User: The target is the YcgL domain-containing protein HDN1F_33620 from Pseudomonadota, possibly just one domain of it: MLLCSIYKSPKKEGMYLYVPRKELFAKVPEALMDAFGRPAHVMDMLLQPGKKLANADIDKVMAEVREKGFYLQMPPVSDENLLDRHRRS

The starting design is a 70-residue minibinder: STPEEDLIAEAKEILASNGAHAEIIIGLLADMYKEQVPGMSAKEARKIAKSLFEDVMRELREALAEVLAQ

Structure prediction before any mutation:
Amino acid sequence: MLLCSIYKSPKKEGMYLYVPRKELFAKVPEALMDAFGRPAHVMDMLLQPGKKLANADIDKVMAEVREKGFYLQMPPVSDENLLDRHRRS
Amino acid sequence: STPEEDLIAEAKEILASNGAHAEIIIGLLADMYKEQVPGMSAKEARKIAKSLFEDVMRELREALAEVLAQ
Repeated sequence: MLLCSIYKSPKKEGMYLYVPRKELFAKVPEALMDAFGRPAHVMDMLLQPGKKLANADIDKVMAEVREKGFYLQMPPVSDENLLDRHRRS
Repeated sequence: STPEEDLIAEAKEILASNGAHAEIIIGLLADMYKEQVPGMSAKEARKIAKSLFEDVMRELREALAEVLAQ
């Protein structure tokens, strides 16, 4: 079981950040926070093994939050170039 | 406080906050679905988001009830 907070990026549509509720952004690299922008709170929830959340694999989310202190959910449609094409304008 | 007391306090806080902001949260979850699933209609995204929100709330209540029953 893991209590998490979910935040939306105001800069990058489709990008969401999952963090442990007690630590929040403490383990998120500053460069990632700069790219992510000012986090907009979506909700808090209890993560449990074998559960589903939108397009997120909860088992993967829990593993990464426990190991790294966060999970970054990327937009699924930009598989051709994950970072570069959508930032140029 | 013990781990169980912490879970009870946190679960109650989450239930209160999510409940107070339910329509806003459902809207944000619907946006999340539309962004993550190309071609999904706004109507379908909101239906799934509401179902997800209800599942999250139910799981929180069940976890709280289970701890309190011990």

What does the site look like?

Advisor: Two binder helices lie against the target's strands and loops. The target offers a hydrophobic patch that includes Val42, Met43, Met45 and Leu46, along with Tyr16 and the basic side chains of Lys8, Arg21, Lys22 and Lys51. Every structure and outcome here reflects a computer prediction of the interface, with no laboratory measurement behind it.

User: How does the first candidate fare, with binder swaps Asp6 to Gly and Ile48 to Glu?

Advisor: It is computed to be favorable and becomes the running best. In the first helix, Gly6 gives up the aspartate's salt bridge with target Lys22. Position 48, in the second helix, has no consistent target contact before or after. The contacts don't explain the gain, and neither swap can be credited alone.

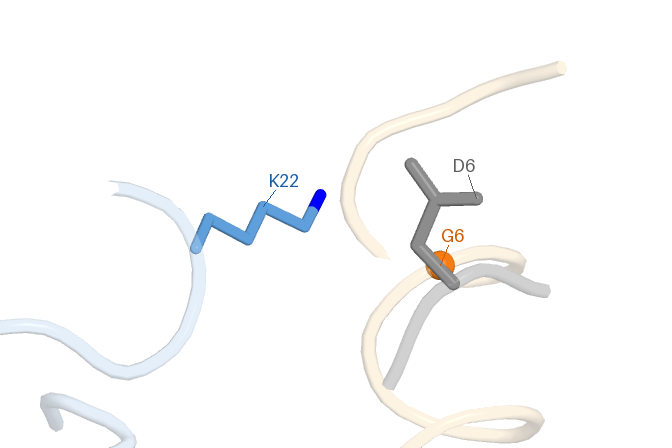
Binder Asp6 to Gly beside target Lys22, with the old side chain in gray, the new residue in orange and the target in blue. Each close-up shows one of several predicted models, with close polar atoms joined by dashes; a bond that most other predictions lack is treated as absent in the text.

User: Building on that, what about Glu10 to Trp and Glu59 to Trp?

Advisor: The pair is computed to be strongly unfavorable. Binder Glu10 forms salt bridges with target Arg21 and Lys22, and binder Glu59 with target Lys51. With tryptophans there, the binder cannot be placed reliably, perhaps because bulky neutral rings replace those charge pairs.

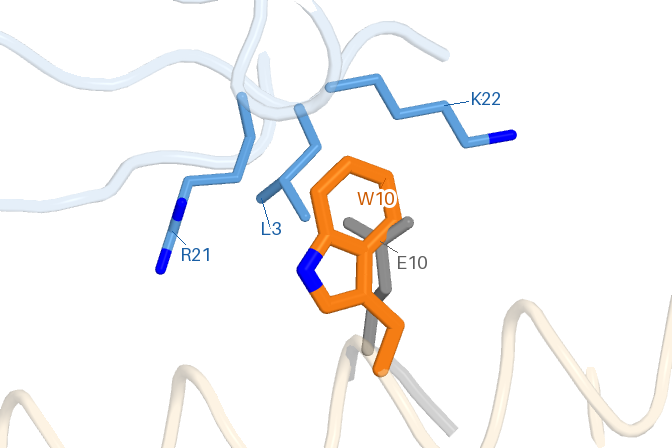
Binder Glu10 to Trp, with target Leu3, Arg21 and Lys22.

User: And Leu7 to Ile with Met32 to Trp?

Advisor: This is also computed to be very unfavorable. Along the first helix, Leu7 rests on target Leu3, and Met32 on target Tyr16 and Leu53. No dependable arrangement emerges after the swaps, so crowding by tryptophan is only a guess.

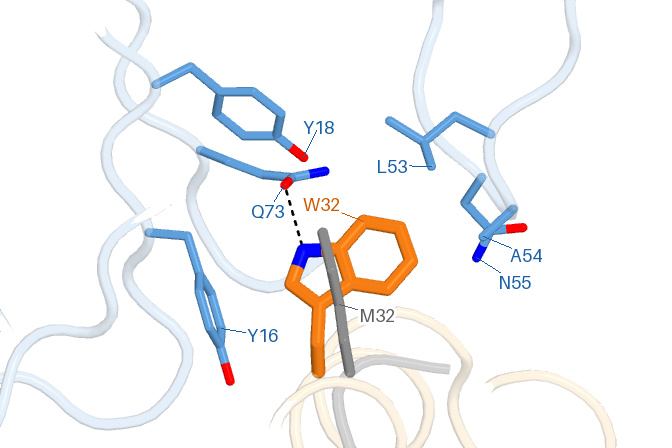
Binder Met32 to Trp amid target Tyr16, Tyr18, Leu53 and Ala54.

User: What does Val56 to Asp do?

Advisor: It is computed to be strongly favorable and joins the running best. Val56, in the second helix, sits against target Met43 and Met45. Aspartate still touches target Met45, while adding a hydrogen bond to the backbone of target Leu46 and a salt bridge with target Lys51. Some contacts shift elsewhere, but the likely lesson is that this edge of the hydrophobic patch has polar partners that valine cannot use.

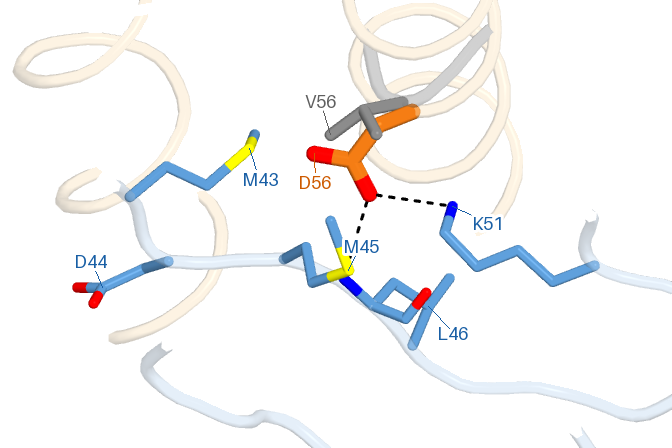
Binder Val56 to Asp, with target Met43, Met45, Leu46 and Lys51.

User: With Asp56 in place, how about Glu35 to Tyr?

Advisor: The computed effect is neutral, so the running best stays. Late in the first helix, Glu35 pairs with target Lys8 and hydrogen bonds to target Tyr16, but lies near the like charge of target Glu13. Tyrosine loses those bonds and hydrogen bonds to that glutamate instead, which may be an even trade.

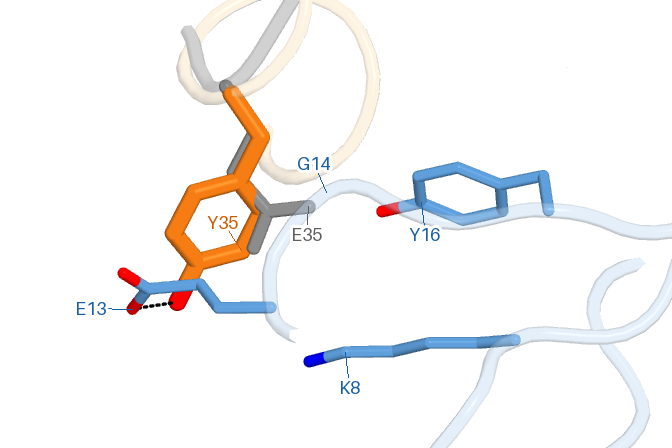
Binder Glu35 to Tyr near target Lys8, Glu13, Gly14 and Tyr16.

User: What happens with Glu10 to Asp?

Advisor: That swap is computed to be neutral too, and is not kept. The shorter acid stops touching target Lys22 but retains contact with target Leu3 and the salt bridge with target Arg21. Charge seems to matter more than reach here.

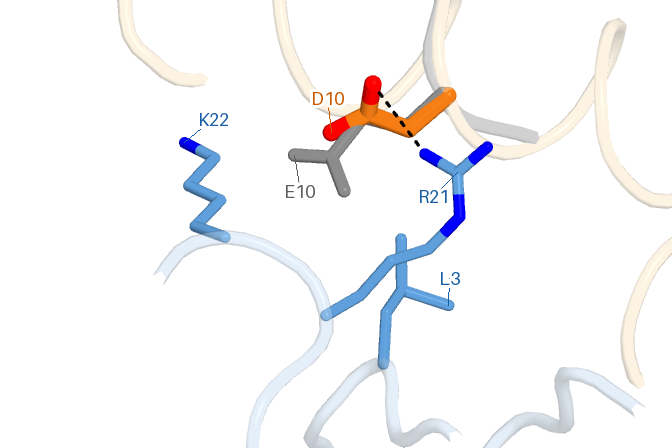
Binder Glu10 to Asp beside target Leu3, Arg21 and Lys22.

User: How do Glu35 to Lys and Gln36 to Leu fare together?

Advisor: They come out about even in the computation, leaving the running best unchanged. Binder Lys35 pairs with target Glu13 but now faces a like charge in target Lys8. Binder Leu36 loses glutamine's side-chain hydrogen bonds to target Gly14, Asn55, Gln73 and Met74, while keeping the bond from its own backbone to target Asn55. Its packing against target Tyr16 and Gln73 may compensate, as may a new salt bridge from binder Asp31 to target Lys8.

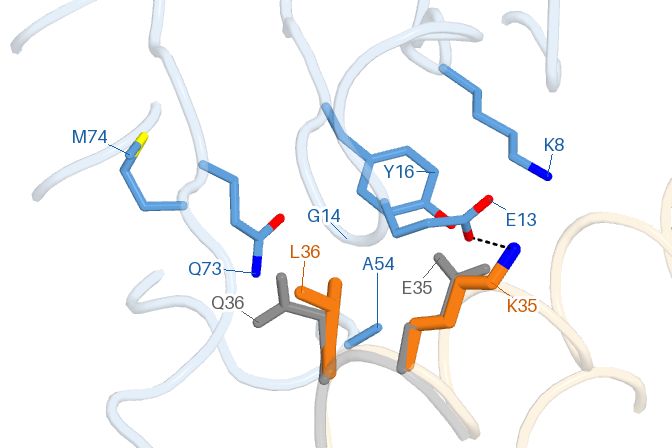
Binder Glu35 to Lys and Gln36 to Leu, with target Lys8, Glu13, Tyr16 and Gln73.

User: What about Asn18 to Gln with Gln36 to Asn?

Advisor: This candidate is computed to be neutral and is set aside. In the first helix, Gln18 preserves the hydrogen bond to the backbone of target Asp44 and also touches target Met43. Binder Asn36 still bonds to target Gly14, Asn55 and Gln73, though no longer to Met74. The new amides appear to do much the same work.

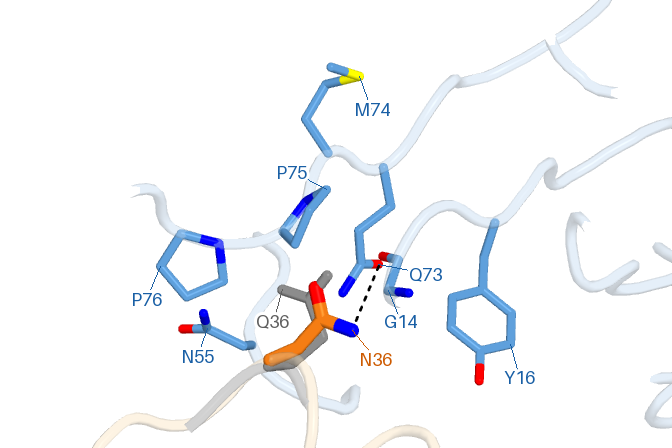
Binder Gln36 to Asn among target Gly14, Asn55, Gln73 and Met74.

User: And Met32 to Ile alone?

Advisor: It is computed to be sharply unfavorable. In the running best, Met32 nestles against target Tyr16, Tyr18 and Ala54. Isoleucine misses target Tyr18, and binder Pro38 loses contact with target Pro76. A shorter, branched side chain probably cannot follow flexible methionine into this aromatic site.

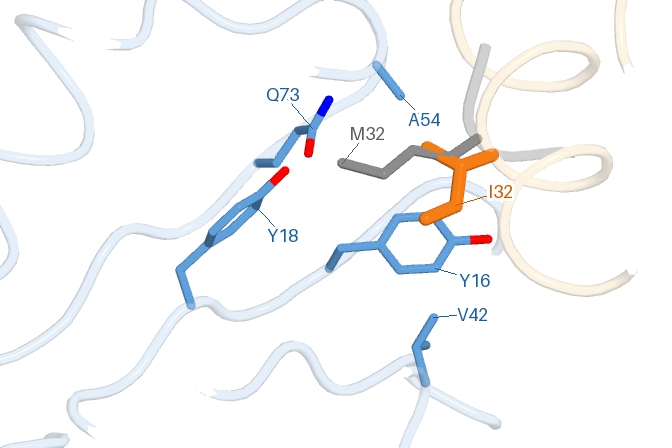
Binder Met32 to Ile, with target Tyr16, Tyr18 and Ala54.

User: What comes of Glu10 to Trp with Tyr33 to Leu?

Advisor: The computed result is strongly unfavorable. Binder Trp10 lies against target Leu3, Arg21 and Lys22 but forms no salt bridge, and binder Asn18 loses its bond to the backbone of target Asp44. Binder Leu33 touches target Ala54, as tyrosine does. The missing acid is a plausible cause, though the two swaps are not separated.

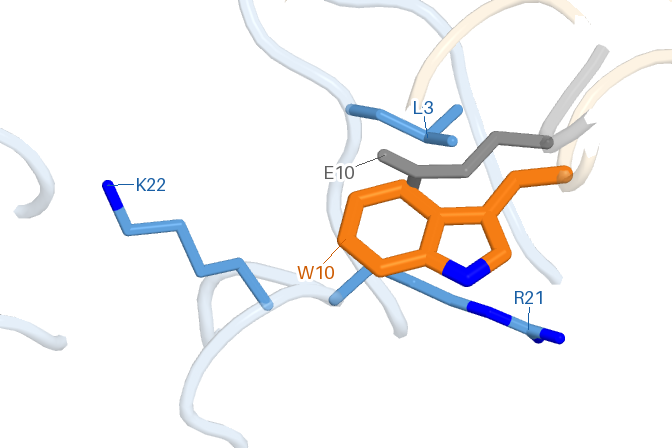
Binder Glu10 to Trp against target Leu3, Arg21 and Lys22.

User: How about Met32 to Ala?

Advisor: Alanine is computed to be highly unfavorable, and the binder's placement becomes uncertain. A methyl group presumably leaves empty the space that methionine fills against target Tyr16, Tyr18 and Ala54.

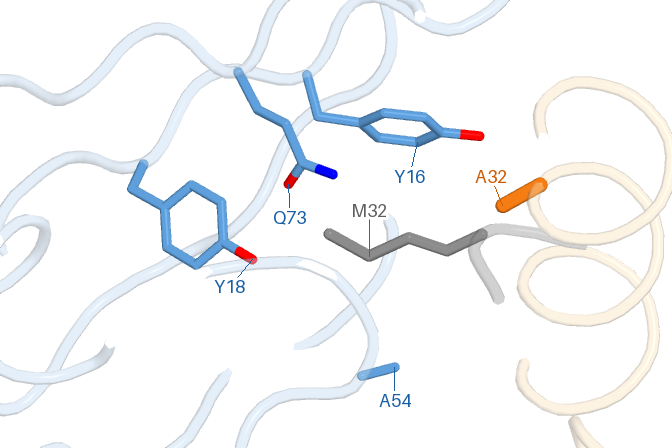
Binder Met32 to Ala near target Tyr16, Tyr18, Ala54 and Gln73.

User: What do Asp56 to Met and Glu59 to Phe give?

Advisor: Together they are computed to be very unfavorable. Binder Met56 rests on target Met43 and Met45, and binder Phe59 on target Leu46 and Gln48. Gone are the acids' salt bridges with target Lys51 and their hydrogen bonds to the target's Leu46 backbone and Gln48. Hydrophobic contact apparently makes a poor substitute for that polar network.

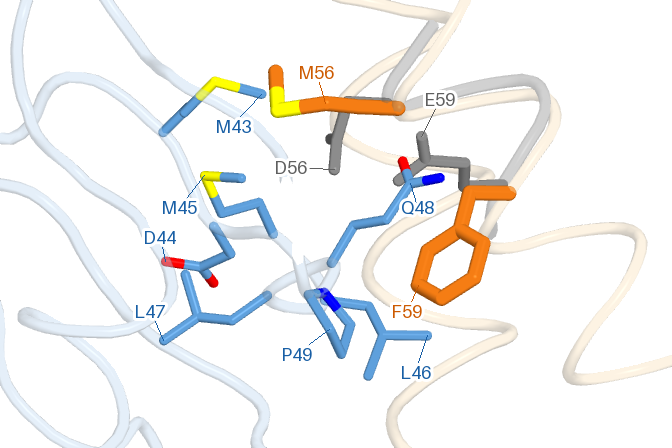
Binder Asp56 to Met and Glu59 to Phe, with target Met43, Met45, Leu46 and Gln48.

User: And Met32 to Tyr alongside Asp56 to Met?

Advisor: This pairing is computed to be unfavorable by a wide margin. Binder Tyr32 adds hydrogen bonds to target Tyr18, Gln73 and the Leu53 backbone, while binder Met56 again gives up the links to target Leu46 and Lys51. Losing aspartate could account for the drop, so tyrosine's own effect is unresolved.

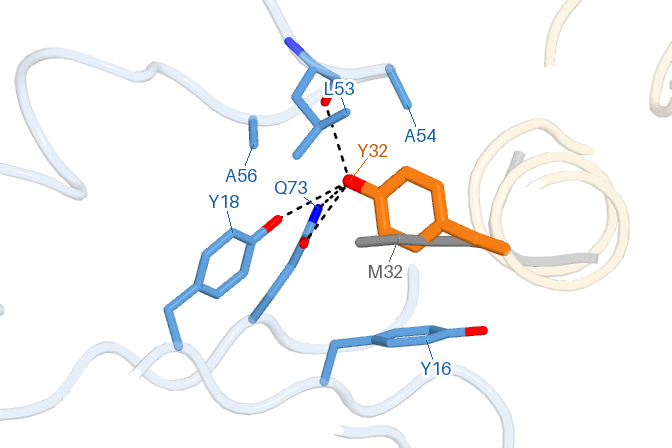
Binder Met32 to Tyr amid target Tyr16, Tyr18, Leu53 and Gln73.

User: How does Asp31 to Glu with Leu60 to Tyr compare?

Advisor: It is computed to be strongly unfavorable. Either acid at binder position 31 only grazes target Tyr16. In the second helix, Tyr60 keeps leucine's contact with target Leu46, reaches target Leu3 and hydrogen bonds to the target backbone at Asp44 and Leu46. Binder Leu52 meanwhile shifts from target Leu53 to Met45. These contacts don't readily explain so large a loss.

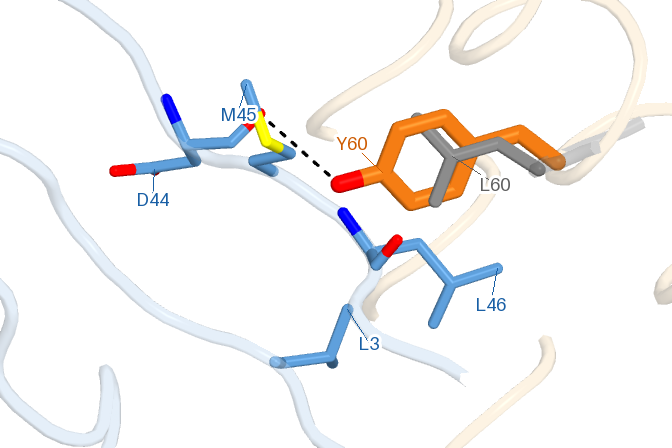
Binder Leu60 to Tyr, with target Leu3, Asp44, Met45 and Leu46.

User: What about Glu35 to Pro and Phe53 to Ile?

Advisor: The computation finds them very unfavorable. Binder Pro35 loses the bonds to target Lys8 and Tyr16 and merely brushes target Pro76, while neighboring Gln36 loses its bond to target Gly14. Binder position 53 hardly meets target Met43 either way. Proline may distort the end of the first helix, though replacing phenylalanine could also disturb the binder's own packing.

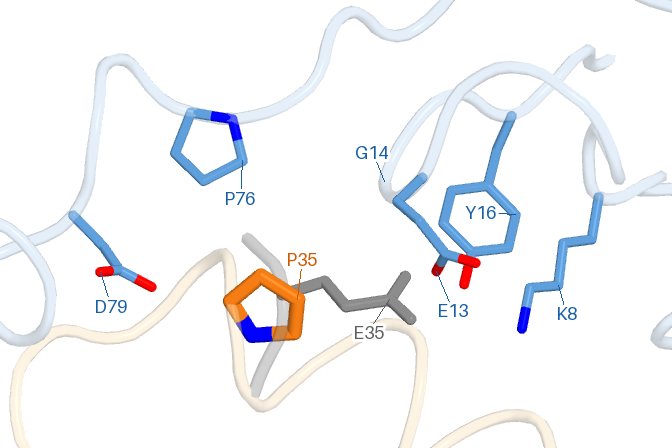
Binder Glu35 to Pro near target Lys8, Gly14, Tyr16 and Pro76.

User: And Glu10 to Phe with Gln36 to His?

Advisor: This candidate is computed to be highly unfavorable, with no trustworthy placement on the target. It removes the acid that pairs with target Arg21 and the amide that bonds to target Gly14, Asn55, Gln73 and Met74. Either could matter, although the result echoes the other candidates with an aromatic at binder position 10.

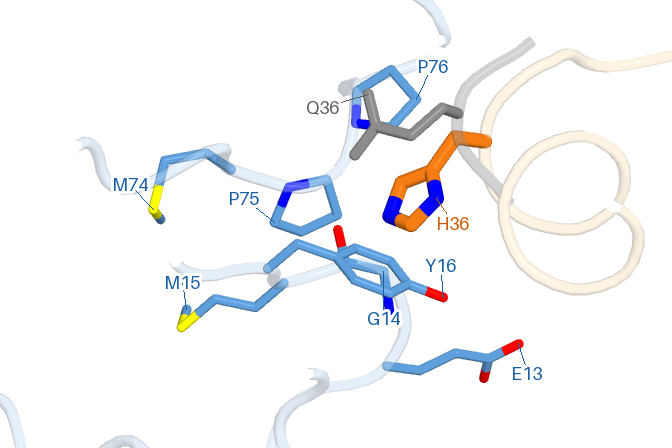
Binder Gln36 to His, laid onto the running best's pose, with target Gly14, Tyr16 and Met74.

User: What happens with Glu10 to Asp and Glu35 to Asp?

Advisor: They are computed to be neutral, so both glutamates stay. Binder Asp10 keeps the salt bridge with target Arg21, and binder Asp35 keeps the bonds to target Lys8 and Tyr16. The shorter acids seem to reach the main partners well enough.

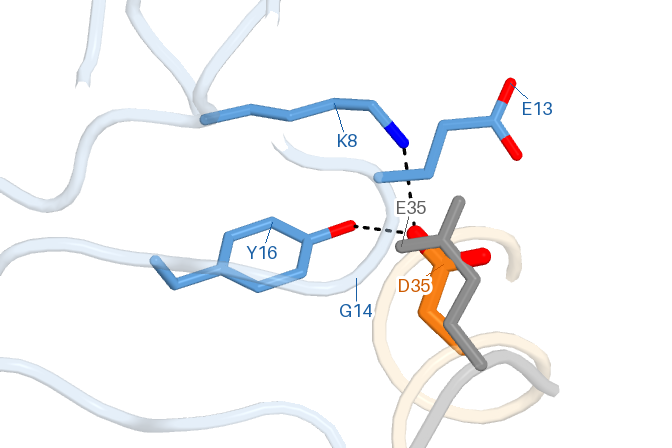
Binder Glu35 to Asp beside target Lys8, Glu13, Gly14 and Tyr16.

User: How about Ala11 to Leu and Ala63 to Leu?

Advisor: The pair is computed to be favorable, and both enter the running best. In the first helix, Ala11 has no consistent contact, whereas leucine reaches target Leu3. In the second, Ala63 only skims target Met1 and Leu46, whereas leucine settles against both. Fuller hydrophobic coverage probably helps, though each swap's share is unknown.

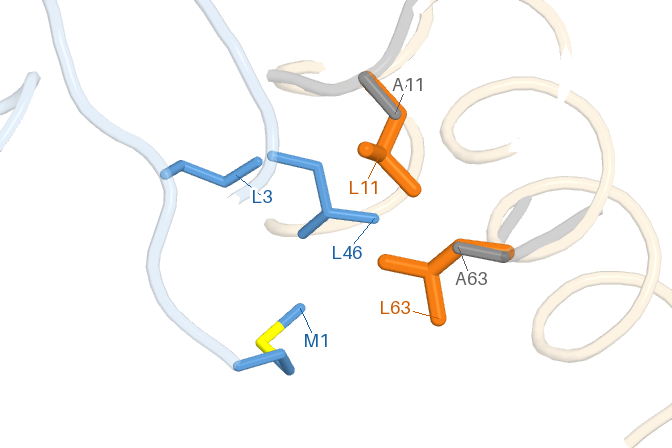
Binder Ala11 to Leu and Ala63 to Leu, with target Met1, Leu3 and Leu46.

User: Which design is best overall?

Advisor: It carries Asp6 to Gly, Ala11 to Leu, Ile48 to Glu, Val56 to Asp and Ala63 to Leu. It is computed to be far more favorable than the start, and its interface is predicted with confidence.

Its sequence is: STPEEGLIAELKEILASNGAHAEIIIGLLADMYKEQVPGMSAKEARKEAKSLFEDDMRELRELLAEVLAQ

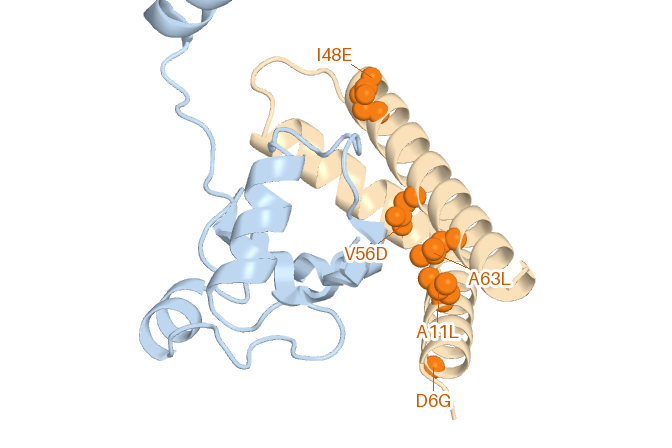
The whole final complex, with the target in pale blue, the binder in pale orange and side chains that differ from the start as orange spheres.

User: So what does this target want from a binder?

Advisor: The predictions favor hydrophobic packing bordered by acids. The clearest gain is aspartate at binder position 56, which bonds to the target's Leu46 backbone and shares target Lys51 with binder Glu59. They also favor an acid of either length at binder position 10, facing target Arg21, and methionine at 32, against target Tyr16 and Tyr18.

Binder Ile25, Leu28 and Leu29 cover target Val42 and Met43, though no candidate varies them. Binder leucines at 11, 60 and 63 extend that packing across target Met1, Leu3 and Leu46. Binder positions 35 and 36 are more forgiving than their hydrogen bonds suggest: candidates with Tyr, Lys or Asp at 35, or Leu or Asn at 36, hold level.

The predictions argue against isoleucine or alanine at binder position 32. On the less direct evidence of paired swaps, they also disfavor aromatics at 10, 32, 59 and 60, methionine at 56 and proline at 35. Added contacts alone do not ensure better predicted binding, especially when they come at the cost of the salt bridges to target Arg21 or Lys51.